# Tuning a nanobody against a DUF309 protein

The starting nanobody sat against a largely helical face of a DUF309 domain-containing protein from Planctomycetales, using all three CDRs and part of its framework.

Target, possibly one domain of the protein: MTGHGWAENRSYLLALDYFNYGFYWESHEEWERLLRGTGGDGLPGKFLKGLVKLSAAGVKVREHSIHGVRRHAASAGEVFADVAAEVGEEHYCGLEFTLLQFAADRAAQLTYKEQIDPGKPVRVFPFVLMPEPQTYA

Starting nanobody: QVQLQESGGGLVQAGGSLRLSCAASGSSISSYAVGWYRQAPGKLRELVAAILKSGETMYADSVKGRFTISRDNAKNTVYLQMNSLKAEDTAVYYCNAKRVPRGSFLSYWGQGTQVTVSS

Predicted structure:
Amino acid sequence: MTGHGWAENRSYLLALDYFNYGFYWESHEEWERLLRGTGGDGLPGKFLKGLVKLSAAGVKVREHSIHGVRRHAASAGEVFADVAAEVGEEHYCGLEFTLLQFAADRAAQLTYKEQIDPGKPVRVFPFVLMPEPQTYA
Amino acid sequence: QVQLQESGGGLVQAGGSLRLSCAASGSSISSYAVGWYRQAPGKLRELVAAILKSGETMYADSVKGRFTISRDNAKNTVYLQMNSLKAEDTAVYYCNAKRVPRGSFLSYWGQGTQVTVSS
Repeated sequence: MTGHGWAENRSYLLALDYFNYGFYWESHEEWERLLRGTGGDGLPGKFLKGLVKLSAAGVKVREHSIHGVRRHAASAGEVFADVAAEVGEEHYCGLEFTLLQFAADRAAQLTYKEQIDPGKPVRVFPFVLMPEPQTYA
Repeated sequence: QVQLQESGGGLVQAGGSLRLSCAASGSSISSYAVGWYRQAPGKLRELVAAILKSGETMYADSVKGRFTISRDNAKNTVYLQMNSLKAEDTAVYYCNAKRVPRGSFLSYWGQGTQVTVSS
């Protein structure tokens, strides 16, 4: 996956759909697979690492791990800040960095006390990740 | 760089309303995504509401339906309208502005304004 080729990357888009519908483990696995395919140290790999950490926070909510949720979400926020500084643009792979930062902050504060049915997807984050192609001005 | 000054805090009875202002100077607020955070003594600072550069908004579950974030670019100010206030809304409220200029990620904080909700 590349910063230009993200819109045609089926795995990237599928993982976003999984995330937005509460399939956090599935989202994590798709982004992790994609991350490994990049070699891990370029801009696409660093960005995917942030998304992997954010989906891991969702998994930790389902495991009732309050400390795990906070740790993974905070780490995602740190990664997104580092990537944003390197990119120097408002968006990368269709997602806005300030949205990702506020989303990570919101995710880090999440507590979920209800019994989660392991066979039922539960959307725990009050935000969605909707990628938008950038328009030249 | 931007400087942020919060105002509009104070003492209010439960069920009441307050409007917080985050006045920006040194830069146009239209270049930033802006968030309101709050922190009660001994607790972690938490995101309450955010407004993106696009105008899209985000709210914590605990305030959804009661609080409204808005931006007035002509006045260089972001607002937090707080209705149906509860004792648990008592905190120092901080304004935060974020942007991604070339080669950097910038995040600026105001000094905070106290909101106290008496029951």

Numbering is sequential along each chain, with no antibody scheme, and residues are the binder's unless marked as the target's. Ala33, Tyr37, Leu47, Ala50, Leu52, Met58 and Lys98 surrounded target Phe102, while CDR3 reached toward target Ala81 and Ala84. All structures and effects here were computed, not measured in experiments. Each round mutated the incumbent, the best design so far.

## CDR3 and the rim around target Phe102

Round 1 tried V34Y+M58L+K98H+F105Y. Val34 grazed target Phe102, Met58 and Lys98 pressed against it, and Phe105 lay on target Ala81, Ala84 and Gln101. Predicted affinity fell sharply. The variant could not be placed reliably, leaving the cause open.

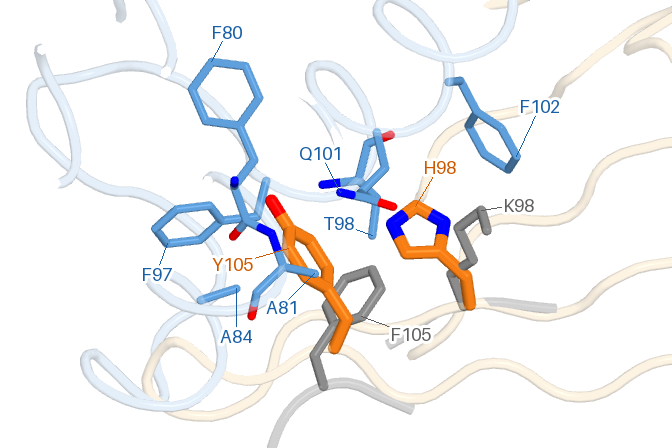
F105Y and K98H overlaid on the starting pose near target Ala81, Gln101 and Phe102, with old side chains gray, new ones orange and target residues blue. Throughout, dashed lines are the polar contacts of just the one model drawn; the text counts only contacts that most of the models share.

Round 2 made V100P+P101I+S104A. Val100 rested on target Ala84, Gly88 and Glu89, while the other two only brushed that region. The variant was predicted to bind more tightly and became the incumbent. Pro100 met target Glu90, Phe105 gained target Thr98, and Ile101 and Ala104 stayed peripheral, although Glu46 and Leu47 lost contacts with target Gln109. Moving the proline may have settled CDR3 into a better shape.

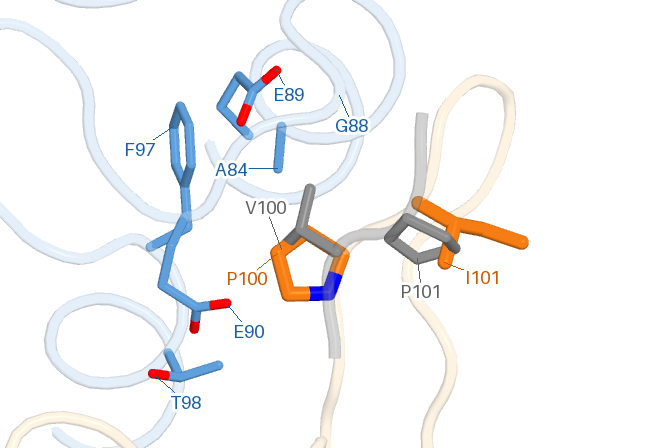
V100P and P101I beside target Ala84, Gly88, Glu89 and Glu90.

Round 3 brought M58V+P100R+G103F. Met58 covered target Leu99, Phe102 and Phe127, Pro100 touched target Glu90, and Gly103 formed a backbone-to-backbone hydrogen bond with target Ala85. This came out far behind in the prediction, without a dependable pose. Glycine permits a close backbone approach that phenylalanine might obstruct.

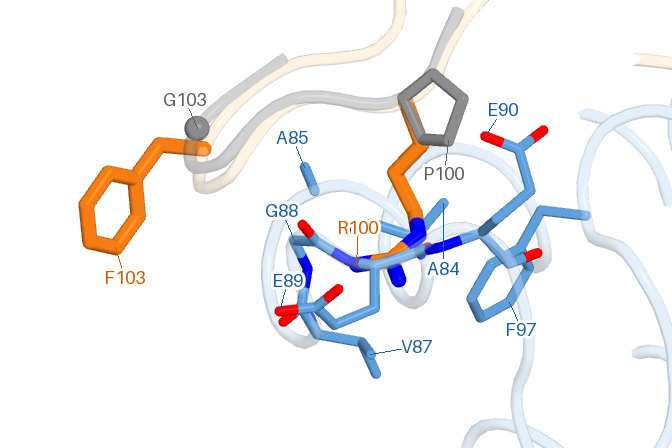
P100R and G103F overlaid on the incumbent near target Ala85 and Glu90.

Round 4 combined L52N+P100K+G103N, changing the same two CDR3 contacts along with Leu52, which lay across target Glu96, Thr98, Leu99 and Phe102. A much weaker binder was expected. No clear binding mode emerged, but asparagine plausibly suited the leucine's largely nonpolar site poorly.

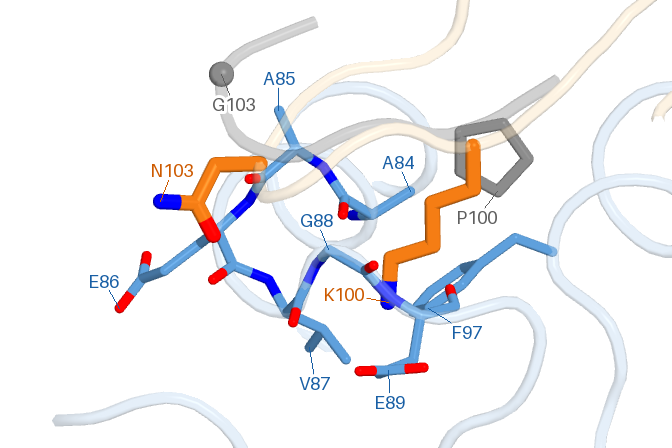
P100K and G103N overlaid on the incumbent near target Ala85, Gly88 and Glu89.

Round 5 tested S31T+A33G+I101P+A104S. Ser31 had no lasting contact, Ala33 sat against target Thr98 and Phe102, and Ile101 and Ala104 skimmed target Ala85. Predicted affinity fell. Gly33 only grazed its partners, Thr31 stayed clear, and Pro101 and Ser104 remained marginal, though Arg102 gained target Gly88. The missing methyl or the added proline could have been responsible.

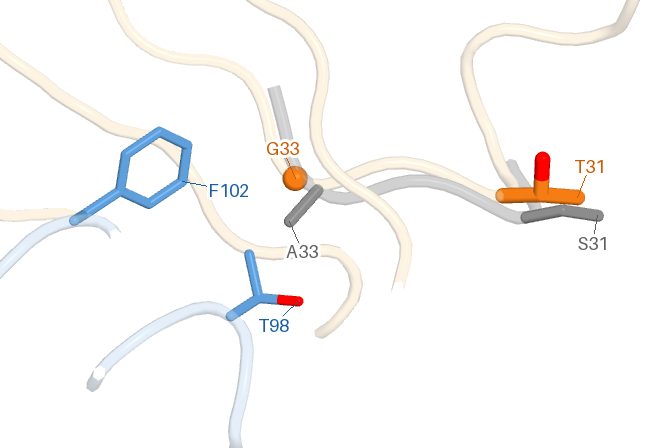
A33G and S31T with target Thr98 and Phe102.

Round 6 introduced K98T+R102H+F105V. Lys98 formed a salt bridge with target Asp105, Arg102 hydrogen-bonded to the backbone of target Glu86, and Phe105 covered target Ala81, Ala84, Phe97, Thr98 and Gln101. The combination was computed to be highly unfavorable and gave no trustworthy pose. The shorter side chains may have failed to reach these partners.

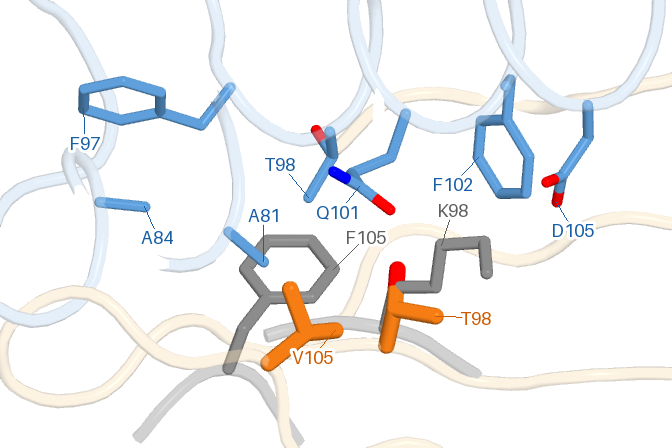
F105V and K98T overlaid on the incumbent near target Ala84, Gln101 and Asp105.

## CDR1, CDR2 and the CDR3 turn

Round 7 made G35P+Y59R+G103F. Gly35 lightly touched target Phe102, Tyr59 brushed target Pro126, and Gly103 bonded to target Ala85. The variant was predicted to bind far more weakly, and its placement was uncertain. Proline could have distorted the strand beneath the interface, besides any crowding at position 103.

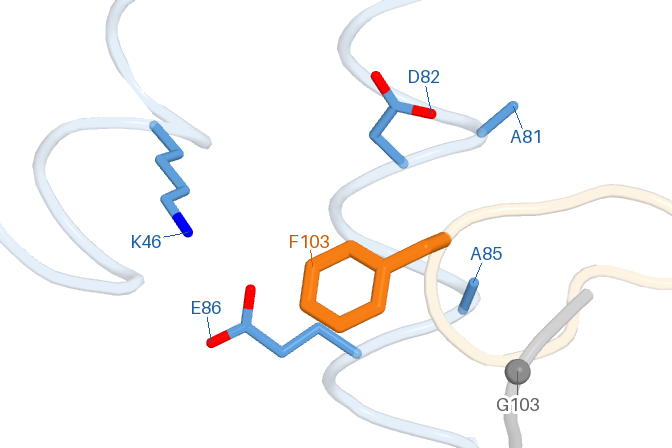
G103F overlaid on the incumbent near target Asp82, Ala85 and Glu86.

Round 8 tried A33N+L52I+G103F. Ala33 and Leu52 shared target Thr98 and Phe102, while Gly103 held target Ala85. Predicted affinity dropped steeply, with no convincing pose. G103F was a recurring suspect, though extra bulk at 33 or altered branching at 52 could also have spoiled the fit.

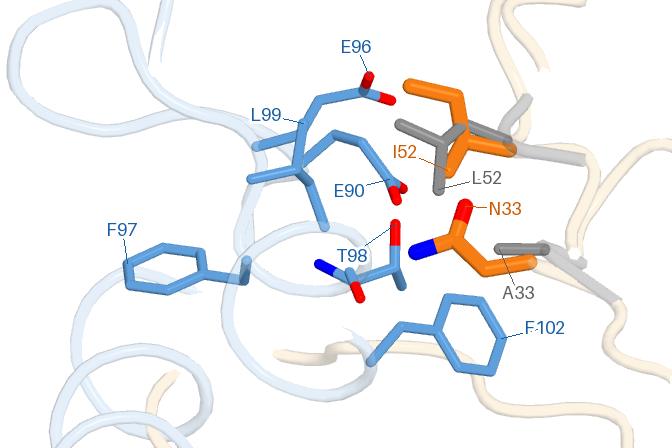
L52I and A33N overlaid on the incumbent near target Thr98, Leu99 and Phe102.

Round 9 applied A33T+M58L+Y59R. Ala33 and Met58 both contacted target Phe102, and Tyr59 grazed target Pro126. The prediction put this far behind and found no settled arrangement. Gly103 was intact here, suggesting that the CDR1 and CDR2 surface was sensitive in its own right.

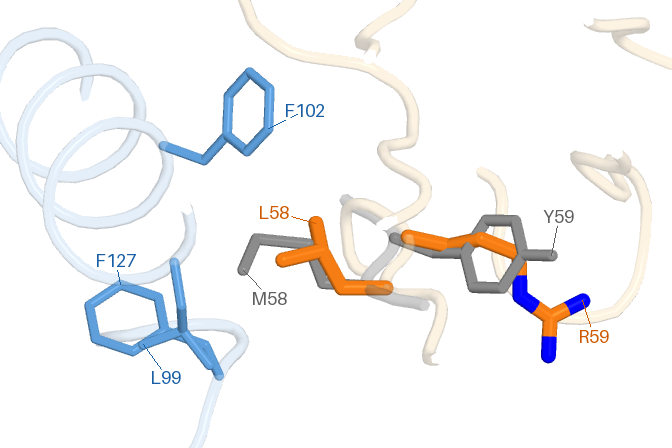
M58L and Y59R overlaid on the incumbent near target Leu99, Phe102 and Phe127.

Round 10 tested V34I+G35S+S54N+E56D. Val34 and Gly35 skimmed target Phe102, while Ser54 and Glu56 lay near target Glu96. The result was computed to be strongly unfavorable. Ser35 now pressed on target Phe102, and the other new residues made no steady contact. Tyr59 gained a backbone hydrogen bond to target Arg106, but Tyr37 lost target Phe102 and Leu52 lost target Glu96. Even a small side chain at 35 may have displaced the target's ring.

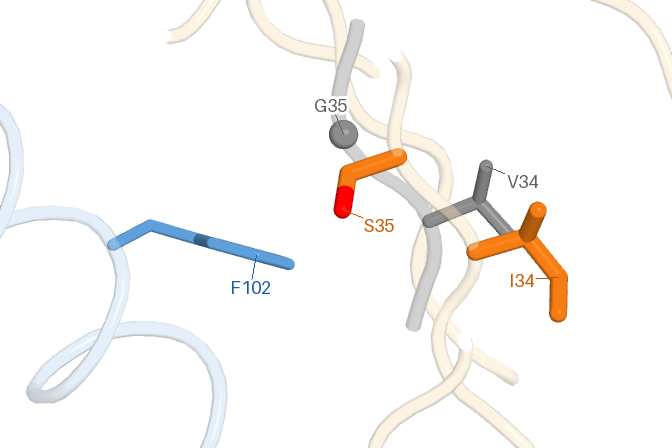
G35S and V34I beside target Phe102.

Round 11 combined G35V+P100K+R102M+G103I, at residues touching target Phe102, Glu90, Glu86 and Ala85, respectively. This was expected to be a far weaker binder, and it lacked a reliable pose. Valine may have crowded the central ring, and methionine could not have donated the arginine side chain's hydrogen bond.

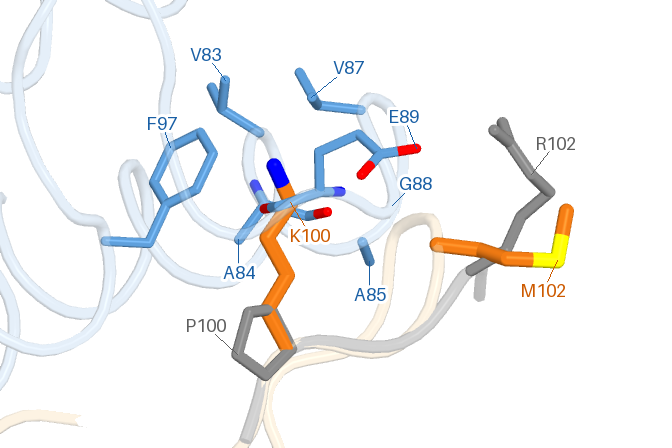
P100K and R102M overlaid on the incumbent near target Ala85, Gly88 and Glu89.

## Around target Glu96 and the neighboring loop

Round 12 made S54A+E56Y+R102K. Ser54 grazed target Glu96, Glu56 put a like charge near it, and Arg102 bonded to the backbone of target Glu86. Predicted affinity rose, making this the incumbent. Ala54 had no lasting contact, Tyr56 lay on target Leu99, and Lys102 kept the hydrogen bond while contacting target Gly88. Trading charge repulsion for aromatic packing probably helped, though that change was not isolated.

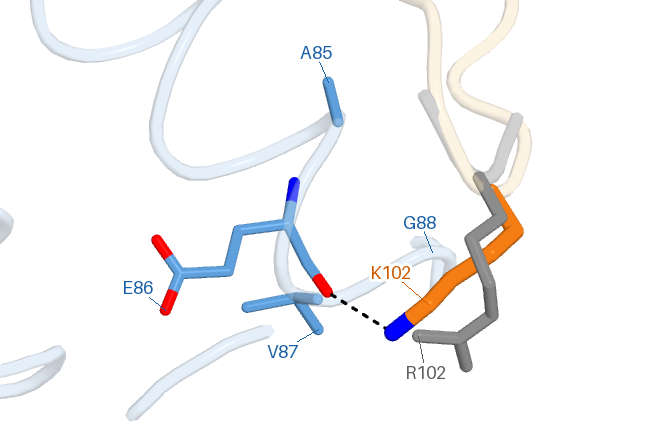
R102K beside target Glu86 and Gly88.

Round 13 brought S31R+A33G+A54S+F105L. Ser31 and Ala54 had no steady partners, Ala33 touched target Thr98 and Phe102, and Phe105 spanned the target helices carrying Ala84 and Gln101. The variant came out ahead in the prediction and was carried forward.

Ser54 hydrogen-bonded to target Glu96, and Leu105 kept target Ala81, Ala84 and Gln101 while releasing target Phe97 and Thr98. Arg31 stayed clear, and Gly33 made only light contact. Tyr56 gained target Val128, Pro100 gained target Glu89, and Leu47 made a backbone hydrogen bond to target Arg106. Lys53 and Lys98 lost their salt bridges to target Glu90 and Asp105. Smaller side chains may have let the binder reseat, but A33G had also appeared in round 5, so its own effect was unclear.

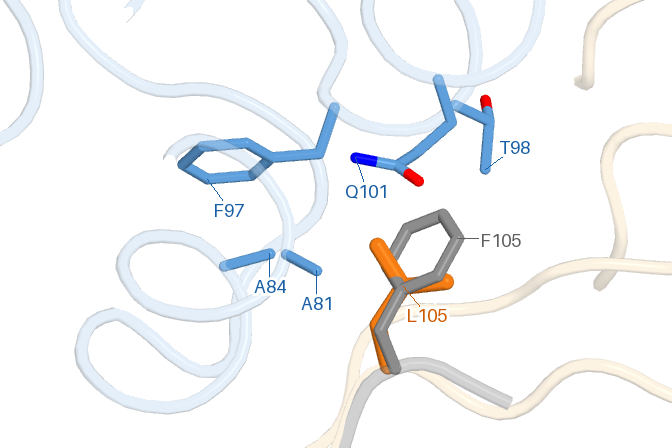
F105L among target Ala81, Ala84, Phe97, Thr98 and Gln101.

Round 14 tried G33P+G35D+P100E. Both glycines brushed target Phe102, and Pro100 rested on target Glu89 and Glu90. Binding was predicted to be much weaker, with no credible pose. The new acids would presumably have faced a nonpolar ring and an already acidic loop.

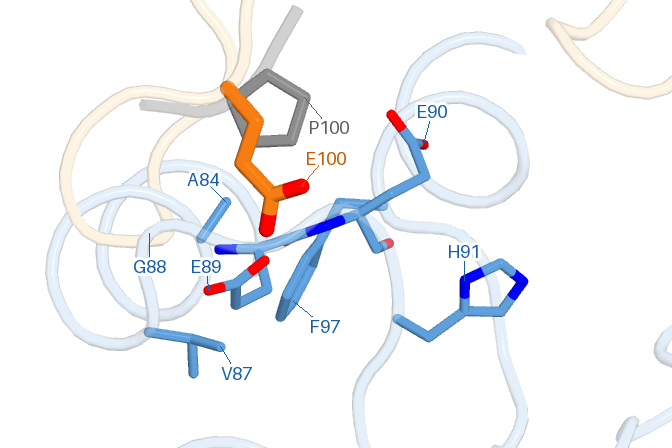
P100E overlaid on the incumbent near target Glu89 and Glu90.

## CDR2 and target Leu99

Round 15 introduced L52R+Y59R+N96G. Leu52 covered target Glu96, Thr98, Leu99 and Phe102, while Tyr59 and Asn96 grazed target Pro126 and Phe102, respectively. Predicted affinity fell heavily. Arg52 formed a salt bridge with target Glu96 but left target Thr98 and Phe102. Arg59 stayed marginal, Gly96 lost contact, and Ser54 and Tyr56 lost their hydrogen bonds. The ion pair apparently could not repay the lost packing.

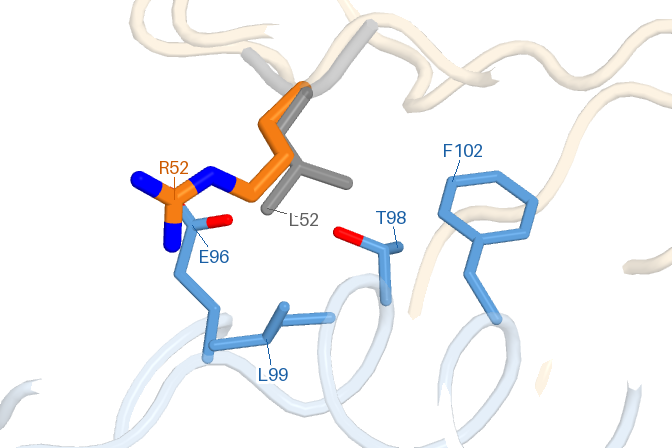
L52R with target Glu96, Thr98, Leu99 and Phe102.

Round 16 tested Y56L+M58L+K98M+R99N. Tyr56 touched target Leu99 and bonded to the backbone of target Val128, and Met58 covered target Phe102, Ala103 and Phe127. Lys98 lay along target Gln101 and Phe102, while Arg99 skimmed target Thr98. This finished far behind in the prediction. Both leucines reached only target Leu99, Met98 preserved the lysine's packing, Asn99 grazed target Glu90, and Leu47 lost its hydrogen bond. Reduced CDR2 coverage seemed the likeliest cause.

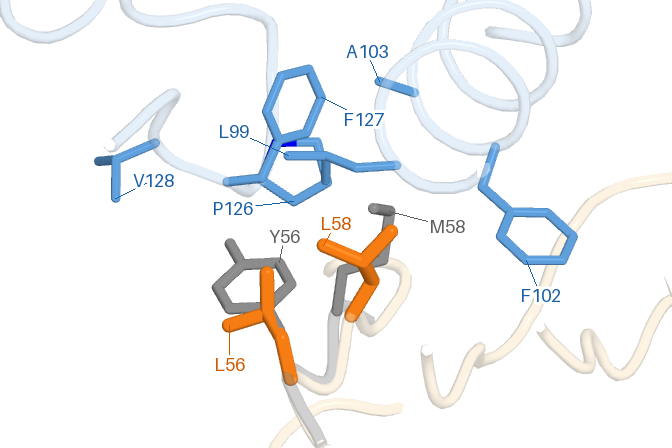
M58L and Y56L near target Leu99, Phe102, Phe127 and Val128.

Round 17 made G33L+L52V+Y59G+A104Q. Leu52 sat firmly against target Thr98 and Phe102, which Gly33 only brushed, while Tyr59 and Ala104 grazed target Pro126 and Ala85. The set was computed to be very unfavorable, leaving the pose unresolved. Bulk at 33 and shorter reach at 52 may have deformed the ring's pocket.

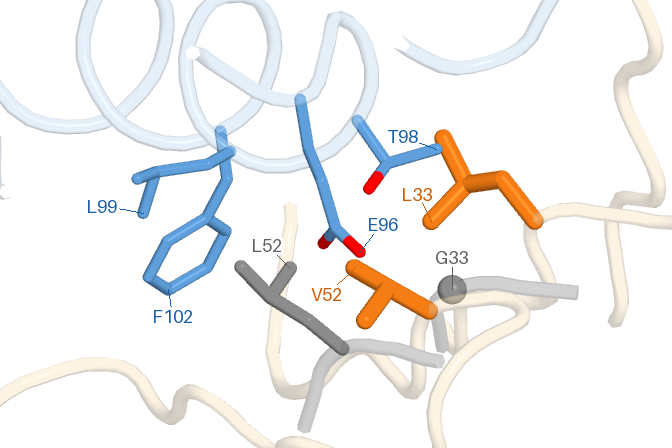
L52V and G33L overlaid on the incumbent near target Thr98, Leu99 and Phe102.

## The whole interface

The best design came from round 13, building on rounds 2 and 12, and was predicted to bind far more tightly than the start. Its net mutations were S31R+A33G+E56Y+V100P+P101I+R102K+S104A+F105L.

Final nanobody: QVQLQESGGGLVQAGGSLRLSCAASGSSISRYGVGWYRQAPGKLRELVAAILKSGYTMYADSVKGRFTISRDNAKNTVYLQMNSLKAEDTAVYYCNAKRPIKGALLSYWGQGTQVTVSS

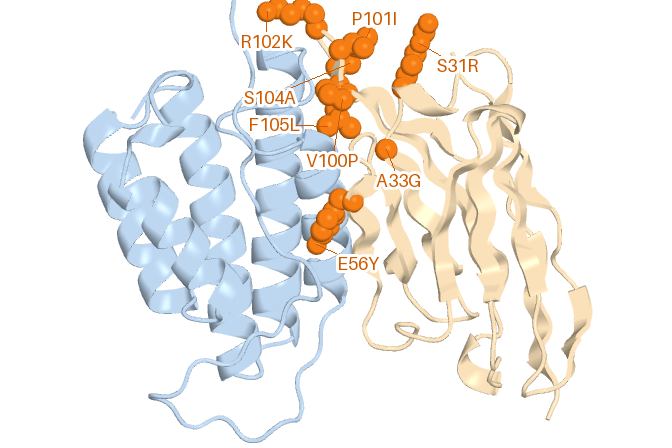
The final complex, with the target pale blue, the binder pale orange and side chains that differ from the start as orange spheres.

No mutation was tested alone, so each preference is an inference. The predictions favored enclosing target Phe102 with Tyr37, Leu47, Ala50, Leu52, Met58 and the long chain of Lys98, with room left by glycine at 35 and glycine or alanine at 33. In CDR2, they favored a small hydrogen-bonding residue at 54 and tyrosine at 56, facing target Glu96 and Val128, respectively. In CDR3, they favored proline at 100, a long hydrogen-bond donor at 102, glycine at 103, and leucine or phenylalanine at 105. They disfavored combinations that enlarged 35 or 103, went beyond alanine at 33, put either charge at 100, or replaced Leu52, Met58 or Tyr59.